Interviewer: The target is the tRNA threonylcarbamoyladenosine biosynthesis protein TsaE, from Pseudomonadota: MRLAVNSPEEMEAFAGSCAQSLPAGFNLYLQGELGAGKTTFVRGVLRGLGYRGIVKSPTYTLVEYYRIADRDIYHLDLYRLAAATELDDIGCRDYFDGLAVCLVEWPERGRGCLPEPDLLIDIAINRSRRDLDCRARTAAGEKYLQRLSASYPDPVYS

The starting design is a 76-residue minibinder: GISREEAIKEIEDLTEHFLVQLEDQLEYFVRELIKKIRTGSPKEVRNFVKEWIGFFKEMIKNFLKLLLDVVKKLLQ

Backbone model:
């Protein structure tokens, strides 16, 4: 699934649509350069699930935890990760428990120590536009992407 | 310890990342502030601004701590 967004508000709106059908235990990874809108997307998902507080970037803390209704959400930012094996040292495996939703920025920094994502979103910068390439990596991801594509209004950019 | 060039590079990388995150948060804050002004009471607007000021203070504090850590590595 490919689409474009032209502002932070449009990114958040798309992310809000993504939030409406998130399965339990879903792993969503975000790749893109600094400033691509990864944290903007995560804010859109969390707000779409009903979170109304300030969404903090976990760049320093590595992880931020949210309890929204009966759902556990972990937001990870691996930008500062020195080695992928640090994920094992801090017990990050416990977050990927098949029940919690995991939203991961900079997943490439954790290569070899992260599970396969259900969905991988690549965000490319083109001035104010962001081009999103959403790719499923599991059967759960494929089903999710089919629902998302069917319910999301026609993408203007492909 | 680290070299001078390593410290400079790390400071530059930390600063670039911080400024990107700050811009995103400020843009979002302003959009939400405008909505609060349109629909909220003066007390609600004041409380909203106070919460965000606290957040920005912590964000800046954490960034300055990271810079200090780099300087400490250089001085080892």
């Amino acid at each position: 699934m490919r689409l474009a967004v032209n502002s932070p508000e449009e990114m958040e709106a798309f992310a809000g649509s993504c939030a409406q059908s998130l399965p339990a235990g879903f792993n969503l990874y975000l790749q893109g350069e600094l400033g691509a809108g990864k944290t903007t997307f995560v804010r859109g998902v969390l707000r779409g699930l009903g979170y109304r507080g300030i969404v903090k970037s976990p760049t320093y803390t590595l992880v931020e935890y949210y309890r929204i209704a009966d759902r556990d959400i972990y937001h990870l930012d691996l930008y500062r990760l020195a080695a992928a094996t640090e994920l094992d040292d801090i017990g990050c495996r416990d977050y990927f428990d098949g029940l919690a939703v995991c939203l991961v920025e900079w997943p490439e920094r954790g290569r070899g120590c992260l599970p396969e994502p259900d969905l991988l979103i690549d965000i490319a910068i083109n001035r104010s536009r962001r081009d999103l390439d959403c790719r499923a990596r599991t059967a759960a991801g494929e089903k999710y992407l089919q629902r998302l594509s069917a319910s999301y209004p026609d993408p203007v950019y492909s | 310890g680290i070299s001078r060039e390593e410290a400079i590079k790390e400071i530059e990388d930390l600063t670039e990342h911080f400024l990107v995150q700050l811009e995103d948060q400020l843009e979002y804050f302003v959009r939400e502030l405008i909505k609060k002004i349109r629909t909220g009471s003066p007390k609600e607007v004041r409380n909203f601004v106070k919460e965000w000021i606290g957040f920005f203070k912590e964000m800046i504090k954490n960034f300055l701590k990271l810079l200090l850590d780099v300087v400490k590595k250089l001085l080892q």

How does it sit?

Designer: Its first helix runs from the target's Tyr79 and Leu34, past Thr40 and Arg43, to Pro8, Glu9 and Glu12. Its second covers the target's Ile54, Lys56, Tyr60 and Arg80. All structures and changes in binding here are computed, with no measurement to confirm them.

Interviewer: Each variant mutates the incumbent, the best binder so far. What about Glu16→Asp, Trp52→Lys and Leu66→Phe?

Designer: Glu16 rests on target Leu34, Trp52 on target Ile54, and Leu66 on target Tyr60 and Arg80. The variant is predicted to be damaging. Asp16 and Lys52 only graze their partners, and Phe66 keeps just Tyr60. Thinner cover over hydrophobic side chains may be the cost.

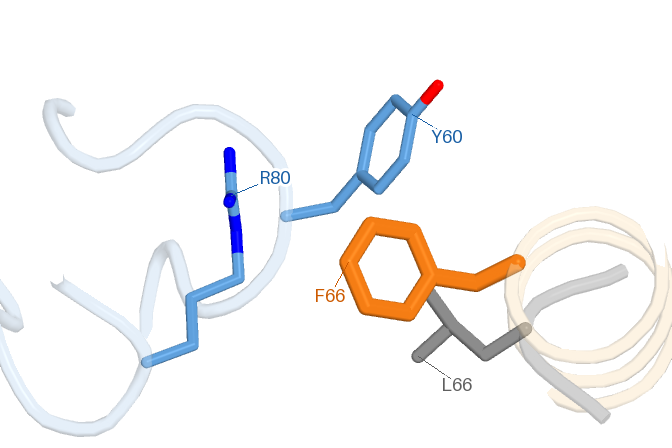
Leu66→Phe beside target Tyr60 and Arg80, with the old side chain gray, the new one orange and target residues blue. The close-ups each come from a single predicted structure, whose polar contacts are dashed; the text counts only contacts that most of the models share.

Interviewer: And Arg31→Gln, Glu32→Val and Leu66→Ile?

Designer: Arg31 lies against target Glu9 and salt-bridges Glu12, Glu32 brushes target Arg47, and Leu66 meets target Tyr60 and Arg80. This is predicted to be severely damaging. Ile66 keeps both partners, but Gln31 loses the bridge and Val32 has no stable contact. Lost charge pairing probably contributes.

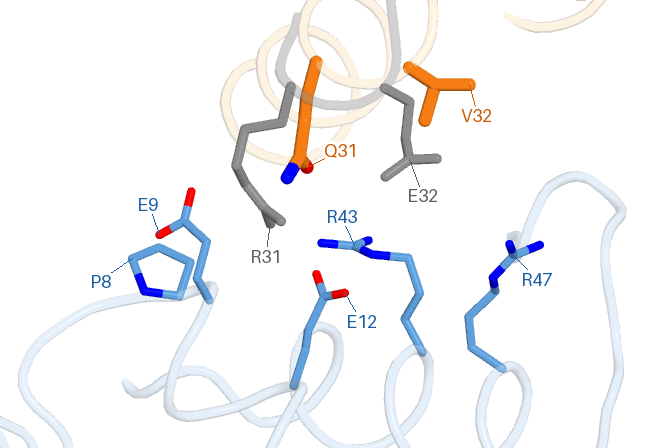
Arg31→Gln and Glu32→Val with target Pro8, Glu9, Glu12, Arg43 and Arg47.

Interviewer: What of His17→Tyr, Gln21→Asn and Glu51→Leu?

Designer: His17 sits among target Leu34, Thr59 and Tyr79, hydrogen-bonding to Thr59. Gln21 skims target Thr39 and Ser57, and Glu51 leans on target Ile54. The prediction is damaging. Yet Tyr17 adds a hydrogen bond to target Asp77, Asn21 remains peripheral and Leu51 keeps Ile54, so the contacts don't explain it.

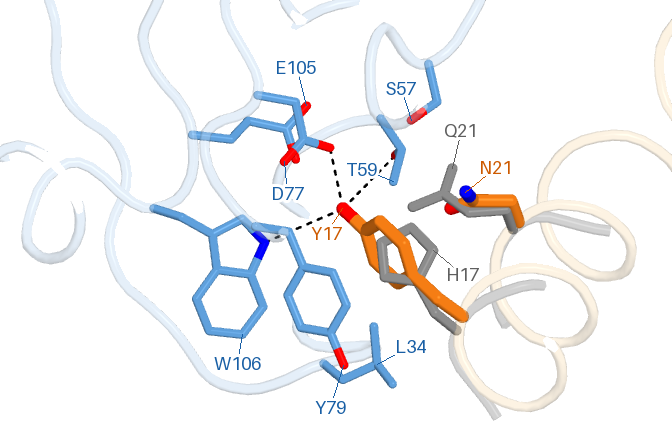
His17→Tyr and Gln21→Asn with target Leu34, Ser57, Thr59, Asp77 and Tyr79.

Interviewer: How do Gln25→Asp, Glu27→Leu and Trp52→Ile fare?

Designer: Gln25 hydrogen-bonds to the backbone of target Val55, Glu27 touches target Pro8 near Glu12, and Trp52 covers target Ile54. The set is predicted to be damaging. Asp25 trades its bond for a salt bridge to target Arg43, Leu27 disengages and Ile52 hardly reaches Ile54. Binder Asp24 also loses target Thr40. These losses apparently outweigh the gains.

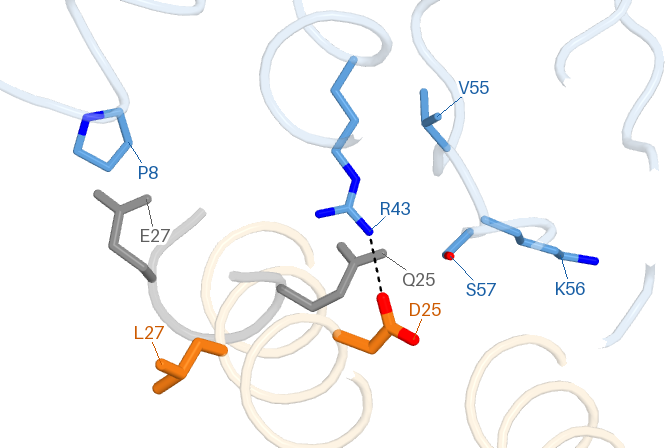
Gln25→Asp and Glu27→Leu with target Pro8, Arg43 and Val55.

Interviewer: Take Glu27→Pro, Phe55→Glu and Leu66→Ala.

Designer: These positions contact target Pro8, the Ile54 and Lys56 loop, and Tyr60 with Arg80, respectively. The result is predicted to be severely damaging, with no reliable binding arrangement. Proline disrupts helices, and the other mutations remove hydrophobic bulk, so any could be responsible.

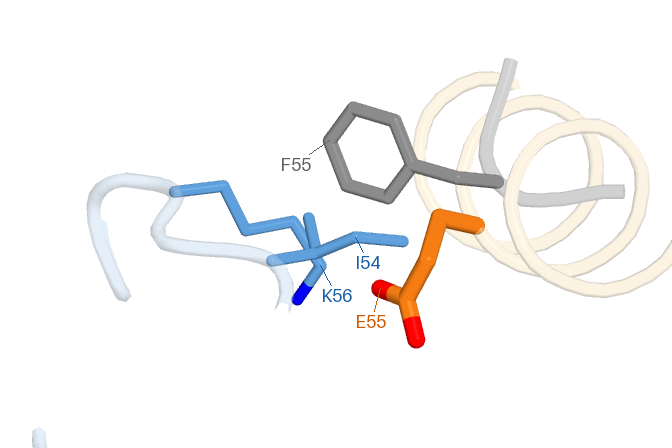
Phe55→Glu beside target Ile54 and Lys56.

Interviewer: What about Glu32→Ser, Glu51→Tyr and Leu66→Lys?

Designer: Glu32 grazes target Arg47, Glu51 meets target Ile54, and Leu66 lies on target Tyr60 and Arg80. Together they are predicted to be very damaging, and the binder's placement becomes uncertain. Lysine near Arg80 could be repelled, though that is only an inference.

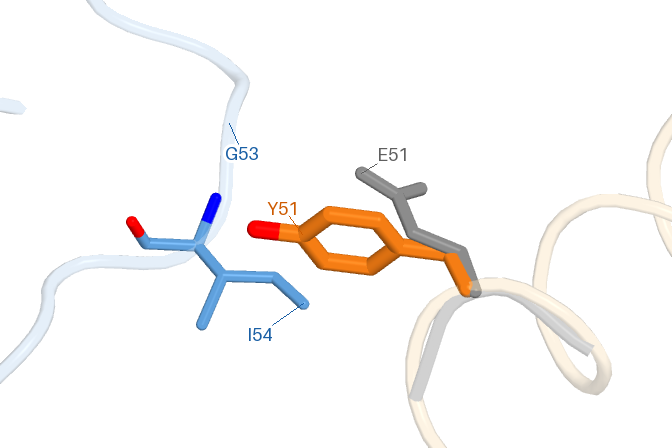
Glu51→Tyr, overlaid on the earlier design's pose, near target Gly53 and Ile54.

Interviewer: And Glu27→Phe, Arg31→Trp and Leu66→Ile?

Designer: Glu27 touches target Pro8, Arg31 pairs with target Glu12, and Leu66 contacts target Tyr60 and Arg80. The prediction is strongly damaging, without a trustworthy complex. Large aromatics may suit this acidic patch poorly, although Ile66 also appeared in an earlier heavy loss.

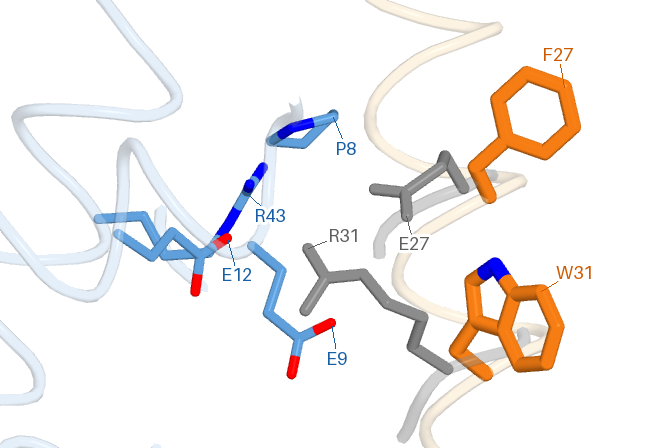
Arg31→Trp and Glu27→Phe with target Pro8, Glu9, Glu12 and Arg43.

Interviewer: How about Leu14→Trp, Val20→Phe and Asp24→Tyr?

Designer: Leu14 brushes target Arg80, Val20 meets target Leu34, and Asp24 hydrogen-bonds to target Thr40 and salt-bridges Arg43. This is predicted to be severely damaging, and no dependable fit emerges. The rings plausibly crowd the interface, and tyrosine cannot replace Asp24's charge.

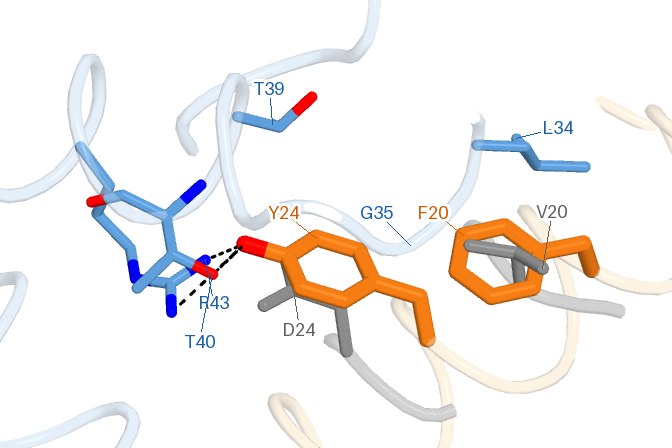
Asp24→Tyr and Val20→Phe with target Leu34, Gly35, Thr39, Thr40 and Arg43.

Interviewer: Consider Glu16→Gln, Tyr28→Asp and Glu51→Asp.

Designer: The glutamates rest on target Leu34 and Ile54, while Tyr28 lies against target Glu12 and Arg43 and hydrogen-bonds to Arg47. The change is predicted to be highly damaging, leaving the binding mode unresolved. Losing the broad tyrosine ring is a plausible cause.

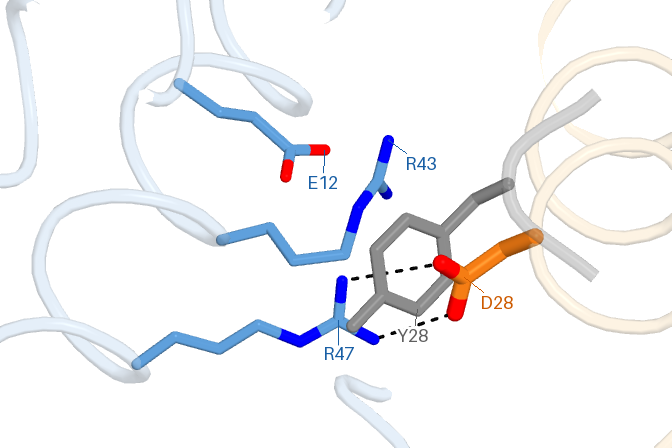
Tyr28→Asp with target Glu12, Arg43 and Arg47.

Interviewer: What of His17→Lys, Phe63→His and Leu66→Phe?

Designer: His17 contacts target Leu34, Thr59 and Tyr79, Phe63 has no lasting partner, and Leu66 meets target Tyr60 and Arg80. The variant is predicted to be advantageous and becomes the incumbent. Lys17 keeps histidine's contacts, adding a hydrogen bond to target Ser57 and a salt bridge to Asp77. His63 hydrogen-bonds to Tyr60, Phe66 rests on that ring, and binder Asp13 and Leu14 engage Tyr79. Lysine seems apt because its carbon chain can pack while its tip reaches an acid, but the mutations share the credit.

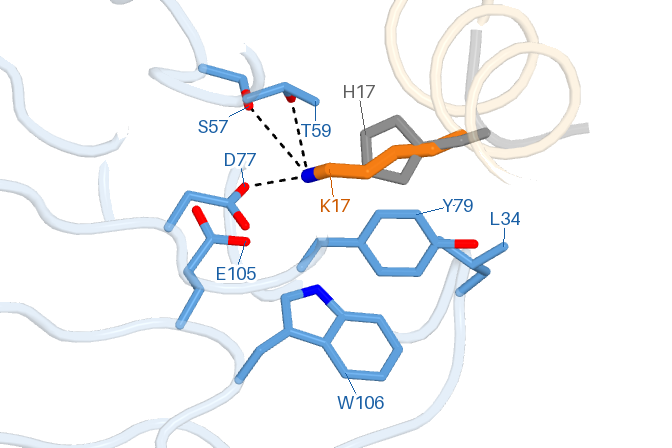
His17→Lys with target Leu34, Ser57, Thr59, Asp77 and Tyr79.

Interviewer: From there, Leu14→Glu, Tyr28→Arg and Trp52→Tyr?

Designer: Leu14 now lies on target Tyr79 and Arg80, Tyr28 spans target Glu12, Arg43 and Arg47, and Trp52 covers target Ile54. This is predicted to be severely damaging, with no convincing placement. Arg28 would face the target's arginines, and Glu14 gives up hydrophobic character; either could hurt.

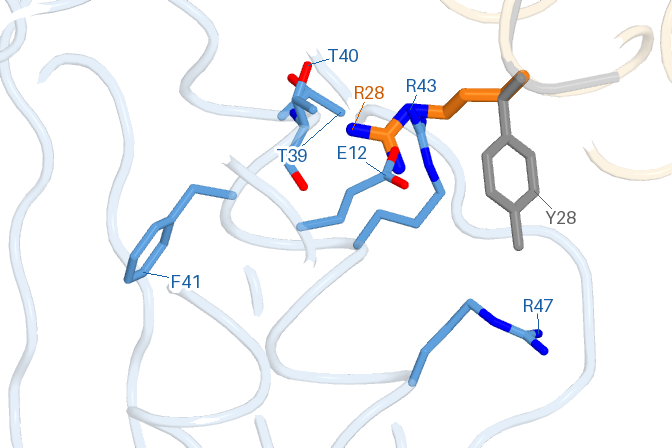
Tyr28→Arg, overlaid on the earlier design's pose, with target Glu12, Arg43 and Arg47.

Interviewer: And Glu10→Tyr, Glu16→Ile and His63→Tyr?

Designer: Glu10 skims target Arg80, Glu16 rests on target Leu34, and His63 hydrogen-bonds to target Tyr60. The prediction is damaging. Tyr10 bonds to Arg80's backbone, but Ile16 scarcely meets Leu34, Tyr63 packs without the hydrogen bond, and binder Lys17 loses target Ser57. The new bond seemingly cannot compensate.

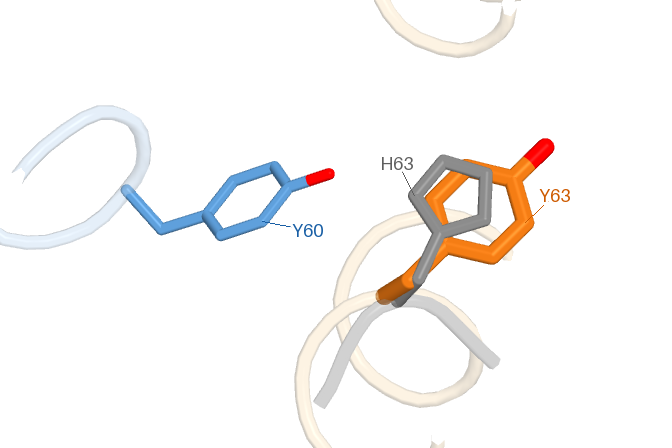
His63→Tyr beside target Tyr60.

Interviewer: What about Glu27→Arg, Tyr28→Arg and Glu51→Phe?

Designer: Glu27 touches target Pro8, Tyr28 lies by target Glu12, Arg43 and Arg47, and Glu51 meets target Ile54. The combination is predicted to be very damaging, and its position is again uncertain. Arg28 recurs, which strengthens the suspicion against it without isolating it.

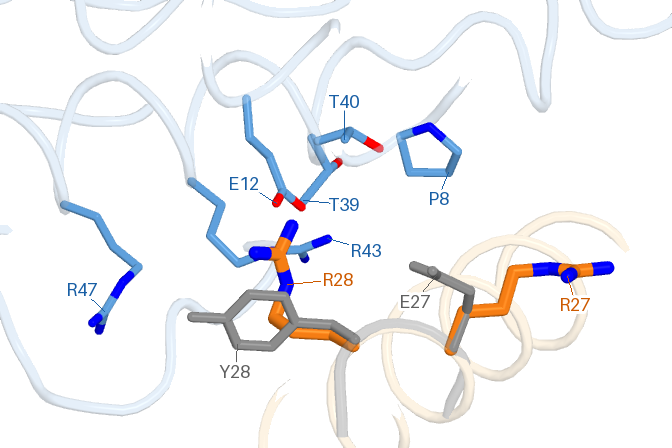
Tyr28→Arg and Glu27→Arg, overlaid on the earlier design's pose, with target Pro8, Glu12, Arg43 and Arg47.

Interviewer: Take Lys17→Val, Arg31→Gln and Phe55→Leu.

Designer: Lys17 bonds to target Ser57, Thr59 and Asp77, Arg31 bridges to target Glu12, and Phe55 covers target Ile54 and Lys56. This is predicted to be damaging. Val17 retains only packing against target Leu34 and Tyr79, Gln31 hydrogen-bonds to target Glu9, and Leu55 keeps its partners. The lost salt bridges probably matter, despite a new one between binder Glu58 and Lys56.

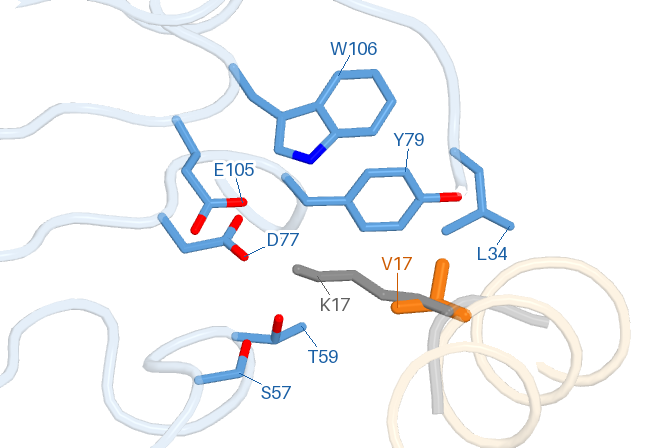
Lys17→Val with target Leu34, Ser57, Thr59, Asp77 and Tyr79.

Interviewer: How do Lys17→Arg, Phe66→Leu and Leu67→Ile fare?

Designer: Lys17 links target Ser57, Thr59 and Asp77, Phe66 rests on target Tyr60, and Leu67 has no stable target contact. They are predicted to be severely damaging. Arg17 keeps Asp77 but loses Ser57, Leu66 still meets Tyr60, and Ile67 stays uninvolved. Binder Asp13 and Leu14 release target Tyr79. Bulkier arginine may shift the helix, though the contacts hardly explain so large a drop.

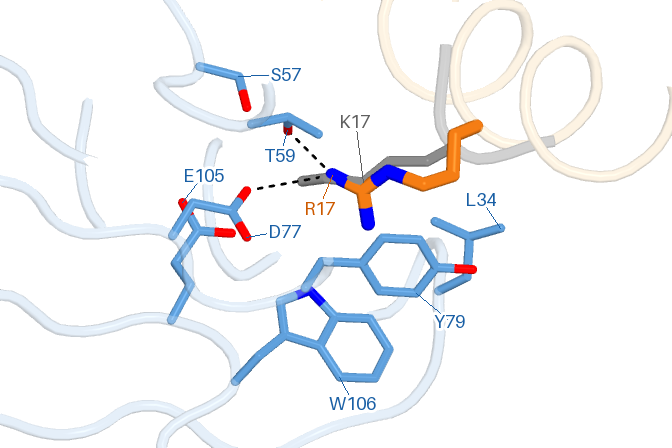
Lys17→Arg with target Ser57, Thr59, Asp77 and Tyr79.

Interviewer: And Lys17→Tyr, Tyr28→Asp and Lys35→Glu?

Designer: Lys17 pairs with target Asp77, Tyr28 spans target Glu12, Arg43 and Arg47, and Lys35 grazes target Glu9. The prediction is strongly damaging. Tyr17 hydrogen-bonds to target Asp77 and Trp106, and Asp28 salt-bridges both arginines. However, Asp28 leaves Glu12, Glu35 disengages and binder Glu27 loses target Pro8. Extra salt bridges apparently cannot replace the packing at this end.

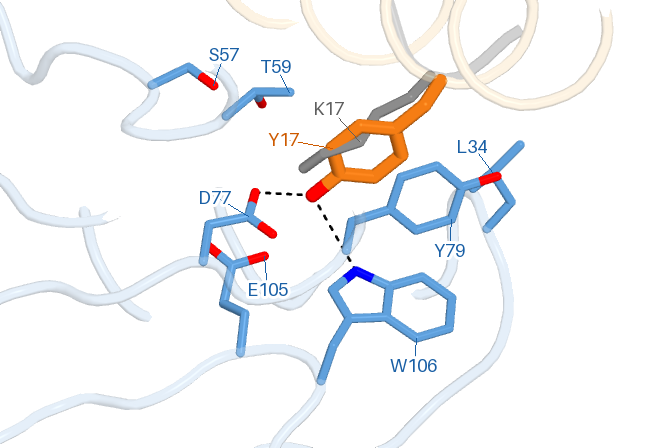
Lys17→Tyr with target Leu34, Thr59, Asp77, Tyr79 and Trp106.

Interviewer: What of Asp13→Glu, Lys17→Tyr and Glu27→Arg?

Designer: Asp13 makes a backbone hydrogen bond with target Tyr79, Lys17 bridges to target Asp77, and Glu27 touches target Pro8. The variant is predicted to be tolerated, about level with the incumbent, which stays. Glu13 keeps the bond, Tyr17 again reaches target Asp77 and Trp106, and Arg27 has no lasting contact. That suggests the previous loss came mainly from Asp28 or Glu35.

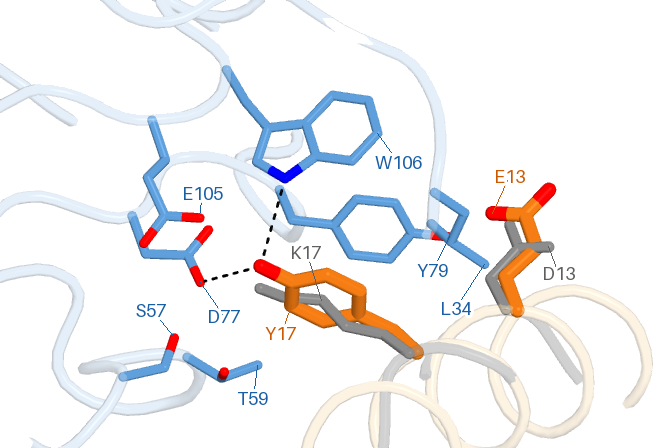
Lys17→Tyr and Asp13→Glu with target Asp77, Tyr79 and Trp106.

Interviewer: How about Leu14→Met, Val20→Ala and Gln21→Asp?

Designer: Leu14 lies on target Tyr79 and Arg80, Val20 meets target Leu34, and Gln21 hydrogen-bonds to target Thr39 and touches Ser57. This is predicted to be advantageous, giving a new incumbent. Met14 extends its packing to target Thr59 and Tyr60, Ala20 keeps Leu34, and Asp21 hydrogen-bonds to Thr59. Binder Gln25 gains a bond to target Arg43. Flexible methionine and shorter neighbors may let the helix seat more closely, though their separate effects are unknown.

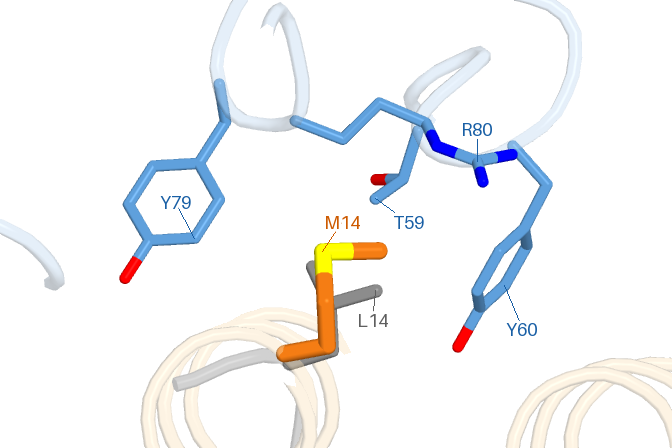
Leu14→Met with target Thr59, Tyr60, Tyr79 and Arg80.

Interviewer: Which design is best overall?

Designer: That one, predicted to be far better than the start. It carries Leu14→Met, His17→Lys, Val20→Ala, Gln21→Asp, Phe63→His and Leu66→Phe, and its modelled interface is confident: GISREEAIKEIEDMTEKFLADLEDQLEYFVRELIKKIRTGSPKEVRNFVKEWIGFFKEMIKNHLKFLLDVVKKLLQ

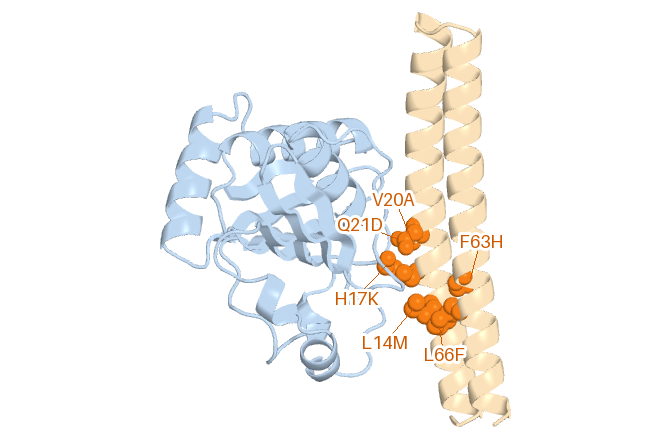
The final complex, with the target pale blue, the binder pale orange and side chains that differ from the start as orange spheres.

Interviewer: So what does this target want from a binder?

Designer: The predictions favor a long side chain with a polar tip at binder position 17, reaching target Asp77. Lysine serves, and tyrosine can be tolerated. Around it they favor flexible, hydrophobic Met14, small Ala20 against target Leu34, and Asp21 bonding to target Thr59.

Further along, they favor keeping Asp24 and Gln25 by target Arg43, the Tyr28 ring beside target Arg43 and Arg47, and positive Arg31 opposite target Glu12. On the second helix, they favor aromatic Trp52 and Phe55 over target Ile54, with His63 and Phe66 at target Tyr60.

They disfavor charged replacements for Tyr28, large rings at positions 20 and 24, proline in the helix, and trimming the side chains that cover target Ile54. Since the mutations come in groups, these preferences are inferences, and an added hydrogen bond or salt bridge alone does not guarantee better predicted binding.